# Changing a minibinder against a cyanobacterial DUF2949 protein

The target was a DUF2949 domain-containing protein from Cyanobacteriota.

Target sequence: MSTRTKESKFINFLHTEIELTNADIAVALRHKKFDDAPLPMLLWQYGLVNLQQLEQILDWLDEQP

Starting binder: SEKRRAQLYELLEGLVNYLANLKKAFDEDPGVNLKALIAALESVIARAEELMELAKRNGVKDPILEASIKTVKKAAEKVREEVVKRYNA

This is the structural model for those sequences.
């Protein structure tokens, strides 16, 4: 089993399957400093993912223990 | 599914909270950038429309959810109209 945290695993998924850049993810993380919302919500809320990508994220989250 | 329905309510709650923060900034912060606020409110409207579409695509038939999404969208449109009026004054 991977020793990575759930958040690290999610960020890897964003890079590999959603194909977000480090810059895209950094924008969402910057907002997270001031808004304690979950990262998937911030990605969608600020338009960094489209509806299809949001569905992929939600499907991935459903698959996690 | 029930898991997807719960996710949709969580997204709606996030959108409601974001809208409330935008309204608060408009009402209480005299230095707020009105043009940025208009863009953010337009984003809330677009996200509300996406949430309705996501519910439809996933077969989530929930009249309370649908009414709540429509309410948030209308509230955002109303706040946006108020901000536009101030911006153009």
């Amino acid at each position: 089993m991977s020793t990575r945290t759930k958040e690290s695993k999610f960020i890897n998924f964003l890079h590999t399957e959603i194909e977000l850049t480090n810059a895209d993810i950094a924008v969402a993380l910057r907002h997270k400093k001031f808004d304690d919302a979950p990262l998937p919500m911030l990605l969608w809320q600020y338009g960094l993912v489209n509806l299809q990508q949001l569905e992929q994220i939600l499907d991935w989250l459903d698959e996690q223990p | 599914s029930e898991k997807r329905r719960a996710q949709l309510y969580e997204l709606l709650e996030g959108l409601v909270n974001y809208l409330a923060n935008l309204k608060k900034a408009f009402d209480e912060d005299p230095g707020v950038n009105l043009k940025a606020l208009i863009a953010a409110l337009e984003s809330v409207i677009a996200r509300a429309e996406e949430l309705m579409e996501l519910a439809k695509r996933n077969g989530v038939k929930d009249p309370i959810l649908e009414a709540s999404i429509k309410t948030v969208k209308k509230a955002a449109e109303k706040v946006r109209e108020e901000v536009v009026k101030r911006y153009n004054a």

All structures and binding effects here were computed rather than measured, and they may be mistaken.

## Both binder helices, opposite target W44 and D62

Trial 1, K3H with R47G, was a large predicted loss against the starting design, the first incumbent. On binder helix 1, K3 had rested against target D62 and hydrogen-bonded to its backbone. On helix 2, R47 had lain against target W44 and Q45. The variant could not be placed reliably. Glycine offers no side chain and tends to loosen helices, but the two changes could not be separated.

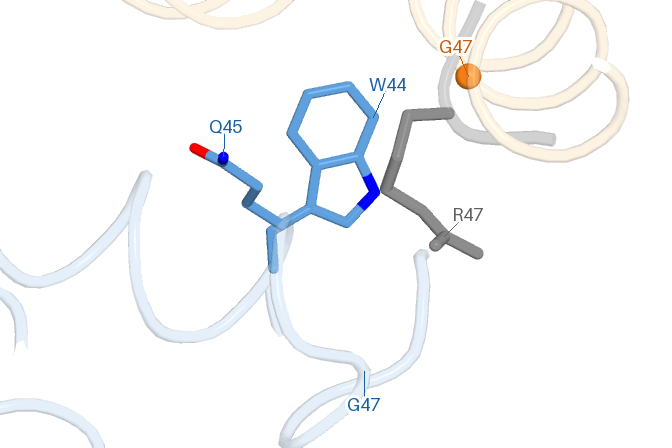
R47G near target W44, Q45 and G47, with the old side chain in gray, the new in orange and target residues in blue. In every panel, a dashed line is a polar contact in that particular model; the text follows the consensus of the predictions, so the two can differ.

Trial 2 checked R47T with L54Y in silico, and the pair looked like a major downgrade. Binder L54 had touched target L51 and E55, and the variant had no dependable binding mode. Threonine may have been too short to cover target W44, or tyrosine too bulky for the leucine's place.

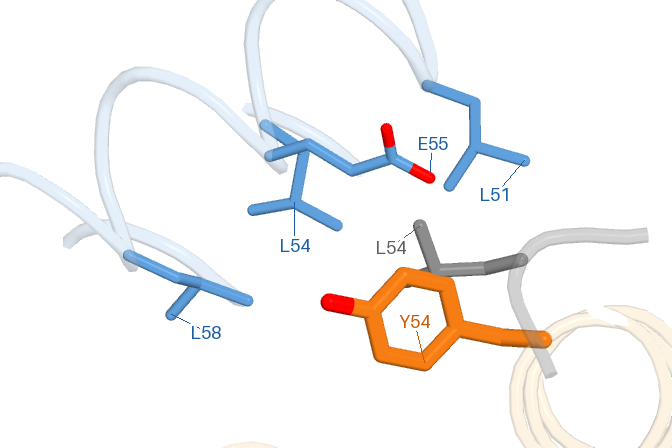
L54Y near target L51, L54, E55 and L58.

Trial 3 flagged K3Q with L15K as a predicted affinity loss. Binder Q3 still touched target D62 but lost the backbone hydrogen bond. On helix 1, L15 had only grazed target W44, whereas K15 lay against it and hydrogen-bonded to Q45. Binder R47 also gained a bond to the W44 backbone. These additions may not have repaid the lost bond or the cost of a charge beside a nonpolar surface.

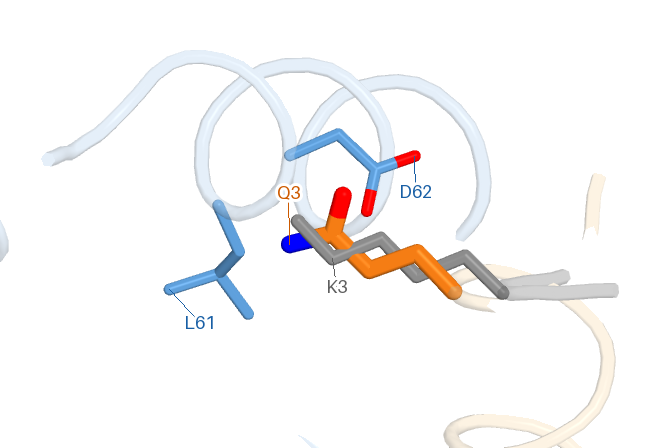
K3Q near target L61 and D62.

In trial 4, Q7K with E53G was a computed loss for binding. Binder Q7, on helix 1, had touched target L58 and hydrogen-bonded to D62. K7 kept L58, reached L61 and formed a salt bridge with D62, while binder R47 again bonded to the W44 backbone. G53, however, gave up the glutamate's contact with target L51 and may have weakened helix 2.

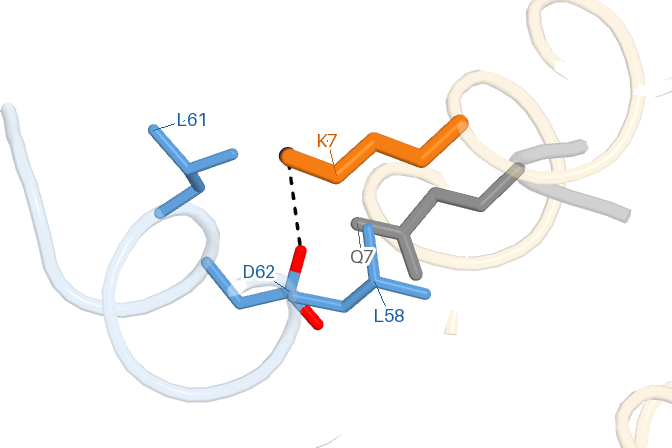
Q7K near target L58, L61 and D62.

Trial 5 checked R47M alone in silico, and it looked like a major upgrade. Methionine kept the arginine's contacts with target W44 and Q45 and added M41, while binder Q7 gained a hydrogen bond to the target L58 backbone. A flexible, uncharged side chain probably suited this largely nonpolar patch better. R47M was carried forward in the new incumbent.

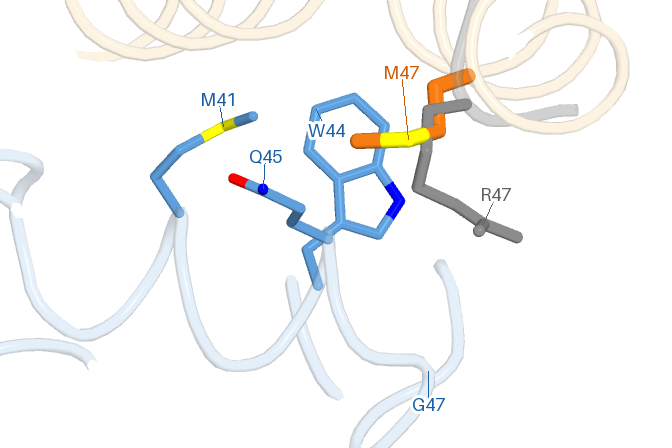
R47M near target M41, W44, Q45 and G47.

Trial 6 flagged R4S with E50Q as a steep predicted affinity loss. Binder R4, on helix 1, had lain against target L58 and formed salt bridges with D59 and D62. Binder E50, on helix 2, had hydrogen-bonded to target W44 and touched L51. No trustworthy complex emerged. Serine lacks arginine's reach and charge, and glutamine is a weaker hydrogen-bond acceptor than glutamate, so either could have mattered.

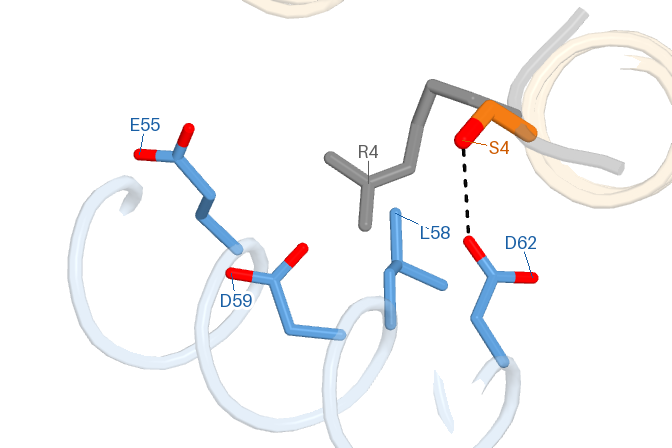
R4S near target E55, L58, D59 and D62.

## Around target M41, W44 and Q45

In trial 7, Y18R with M47K was a large modelled loss. Binder Y18, on helix 1, had rested on target Q45, but R18 only brushed Q45 and Y46. K47 kept W44 and Q45 and bonded to the W44 backbone, yet lost M41. Binder L15 moved against W44 as binder L51 left it. The result fitted a preference for uncharged side chains here, without isolating either change.

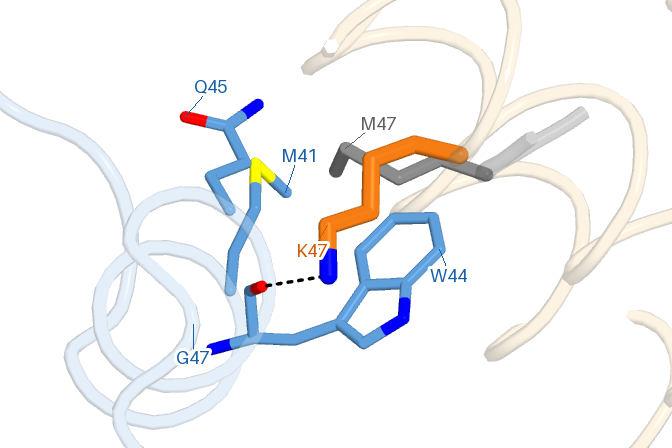
M47K near target M41, W44, Q45 and G47.

Trial 8 checked Y18N with L51I in silico, and the pair looked much worse than the incumbent. The variant's placement was uncertain. Asparagine removed the ring that had met target Q45, and isoleucine's branching may have disturbed helix 2 where binder L51 had touched target W44.

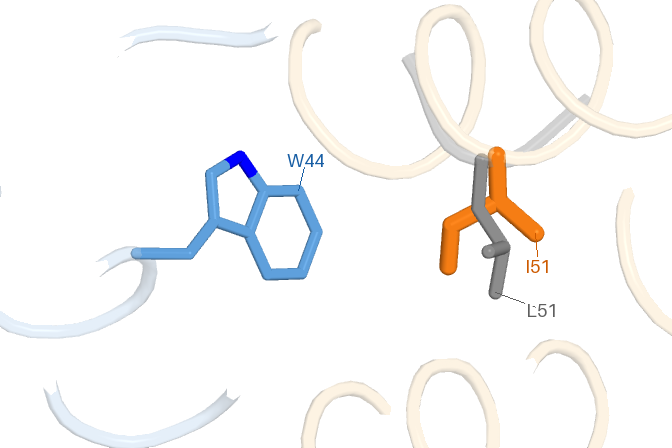
Binder change L51I near target W44.

## Along binder helix 1 and across to E50

Trial 9 flagged K3R with L11N as a severe predicted affinity loss. No reliable complex was obtained. R3 preserved the charge that had faced target D62, while N11 put a small polar group where binder L11 had covered target M41 and W44. Chemistry made L11N the likelier cause, though it was not tested alone.

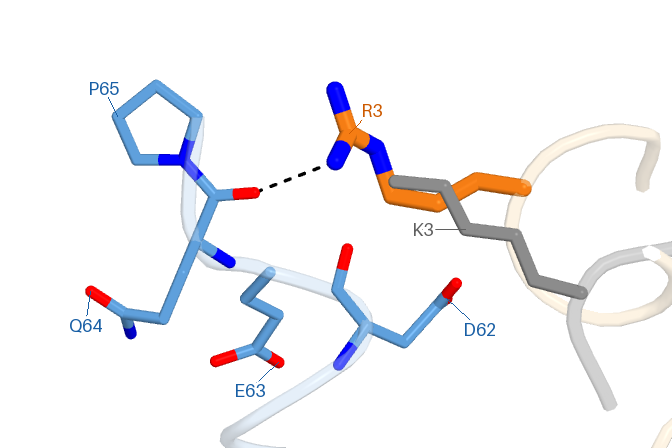
K3R near target D62, E63, Q64 and P65.

In trial 10, L15Y was a large predicted loss. Binder L15 had made only glancing contact with target M41, and with tyrosine the binder found no convincing position. That light contact probably did not mean there was room for a ring.

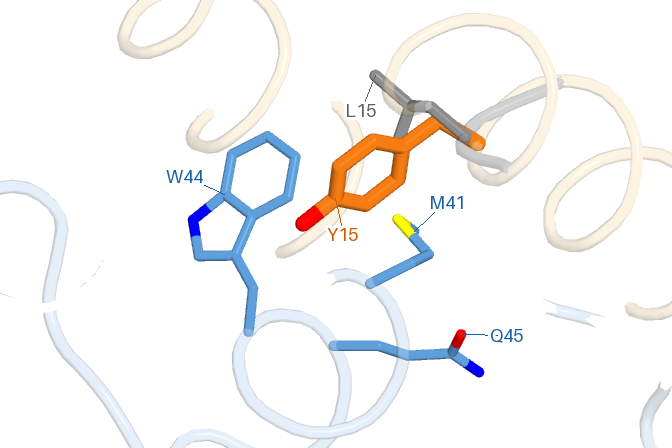
L15Y laid onto the earlier design's pose, near target M41, W44 and Q45.

Trial 11 checked E50K in silico, and it looked like a sharp downgrade. The complex could no longer be modelled with confidence. Binder E50 had touched target L51 and probably accepted its hydrogen bond from the ring NH of W44, which lysine cannot do.

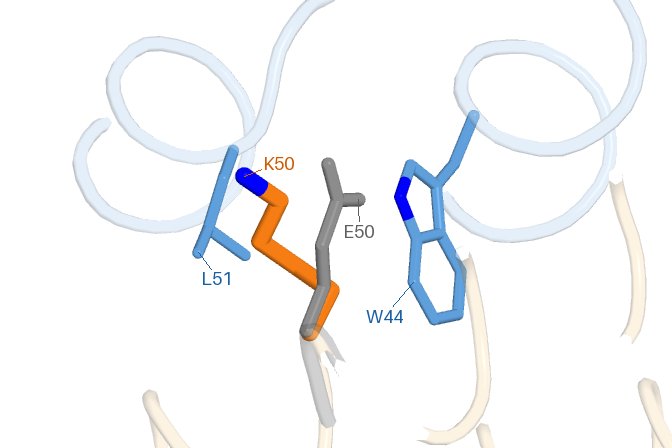
E50K laid onto the earlier design's pose, near target W44 and L51.

Trial 12 flagged S1L as a predicted affinity loss. Neither serine nor leucine, in the loop at the binder's N terminus, held a lasting contact with the target, so the contacts did not explain the result.

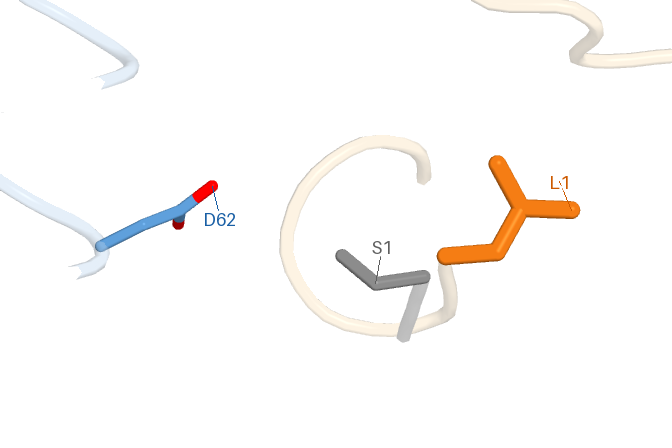
S1L with target D62.

In trial 13, L11M with Y18F was a computed loss. Binder M11 still met target M41 and W44, and F18 still met Q45. With the same partners retained, the cause was unclear, although leucine's shape or tyrosine's hydroxyl may have mattered.

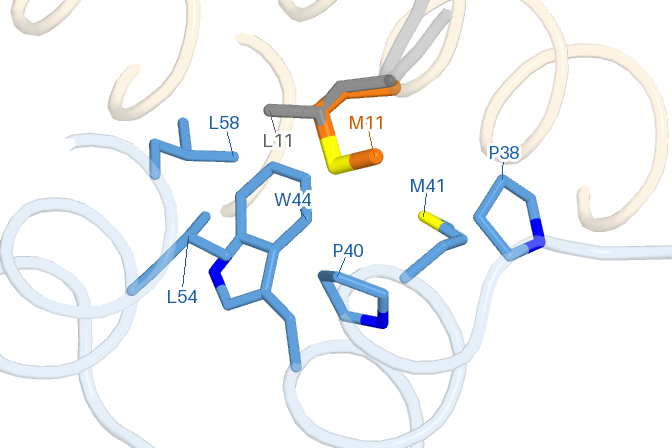
L11M near target P38, P40, M41, W44, L54 and L58.

Trial 14 checked Q7K with M52R in silico, and the pair looked like an upgrade. Binder Q7 had hydrogen-bonded to target D62 and the L58 backbone. K7 instead lay against L58, L61 and D62 and formed a salt bridge with D62. Binder R4 picked up a bond to the L58 backbone, and binder L51 lost touch with target W44. Position 52, on helix 2, had no persistent target contact before or after.

Lysine plausibly suited this spot by laying its carbons along the leucines and its charge beside the aspartate. Still, Q7K was never tested alone, and trial 4 had differed in both partner change and background. Both changes joined R47M in the incumbent.

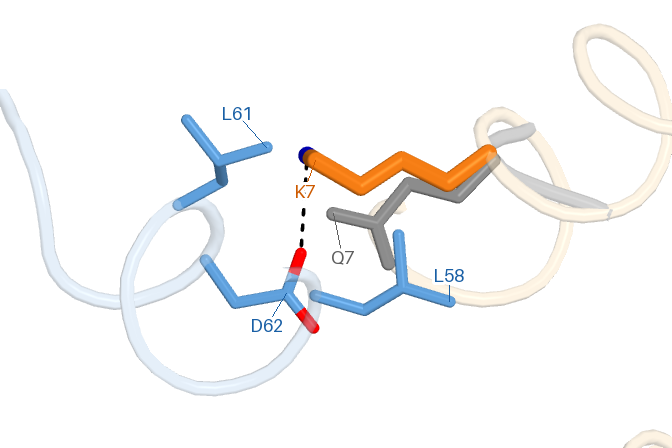
Q7K near target L58, L61 and D62.

## The target's nonpolar patch and neighboring acids

Trial 15 flagged L15F as a large predicted affinity loss. Where binder L15 had skimmed target M41, F15 pressed against both M41 and W44. Binder E50 also settled against W44, but binder L11 lost its contact there. As suspected for tyrosine, the ring may have crowded the patch, here at a neighbor's expense.

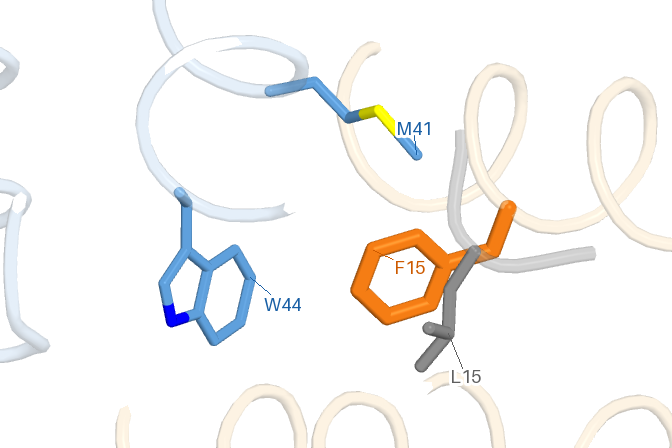
L15F near target M41 and W44.

In trial 16, M47I with E50K was a large modelled loss. The binder adopted a different pose. I47 touched target W44, L51 and L54, whereas M47 had met W44 and Q45. K50 exchanged the glutamate's contacts with target W44 and L51 for a salt bridge to D59. Since E50K had already fared badly alone, the result said little about isoleucine.

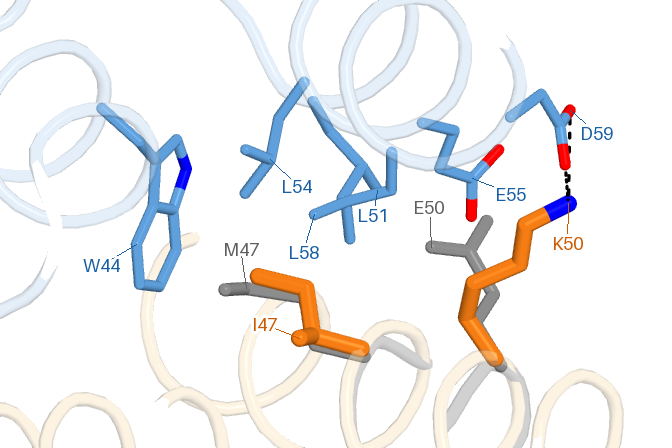
M47I and E50K, with the old binder laid onto the new pose, near target W44, L51, L54, E55, L58 and D59.

Trial 17 checked R4M in silico, and it looked like a major downgrade. Methionine kept the contact with target L58 but lost the backbone hydrogen bond and the salt bridges to D59 and D62. Binder K3 also lost its bond to the D62 backbone, and K7 lost D62 altogether, although S1 gained a hydrogen bond to it. Arginine had apparently anchored this whole polar network, so the swap that helped at position 47 did not transfer.

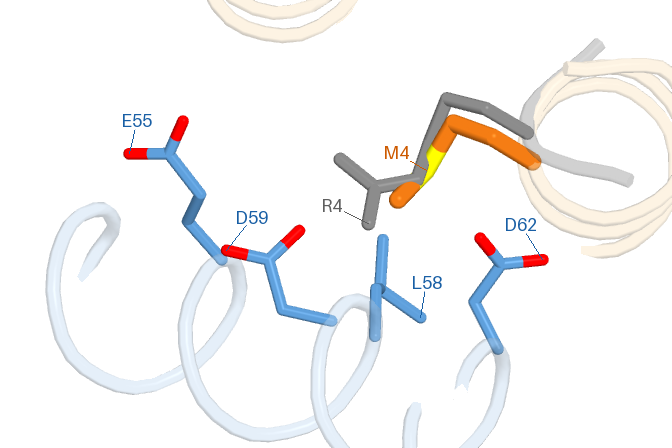
R4M near target E55, L58, D59 and D62.

## What the target wants from a binder

The best design came from trial 14 and carried Q7K, R47M and M52R. It was predicted to bind far better than the start, with a confidently modelled interface.

Final binder: SEKRRAKLYELLEGLVNYLANLKKAFDEDPGVNLKALIAALESVIAMAEELRELAKRNGVKDPILEASIKTVKKAAEKVREEVVKRYNA

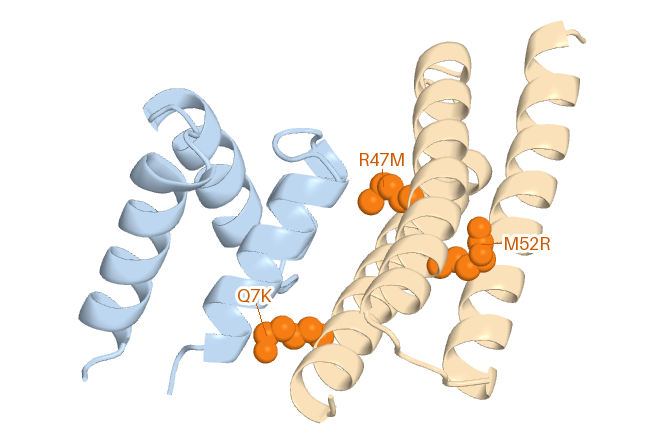
The whole final complex, with the target in pale blue, the binder in pale orange and side chains that differ from the start as orange spheres.

Opposite target L58, D59, L61 and D62, the predictions favored long, positive side chains. Binder R4 had the firmest support, alongside K3 and K7. Around target M41, W44 and Q45, they favored uncharged side chains of the right size: methionine at binder position 47 and leucines at 11 and 15, with Y18 supported only by paired changes.

The predictions also favored keeping binder E50 as a hydrogen-bond partner for target W44. Further along helix 2, binder L54 met target L51 and E55, while R57 formed a salt bridge and N58 a hydrogen bond with E55, though none of the three was changed alone.

The changes the predictions most clearly disfavored were removing the charge at binder position 4, reversing it at 50, and putting an aromatic ring at 15, where extra contact came with poorer computed binding.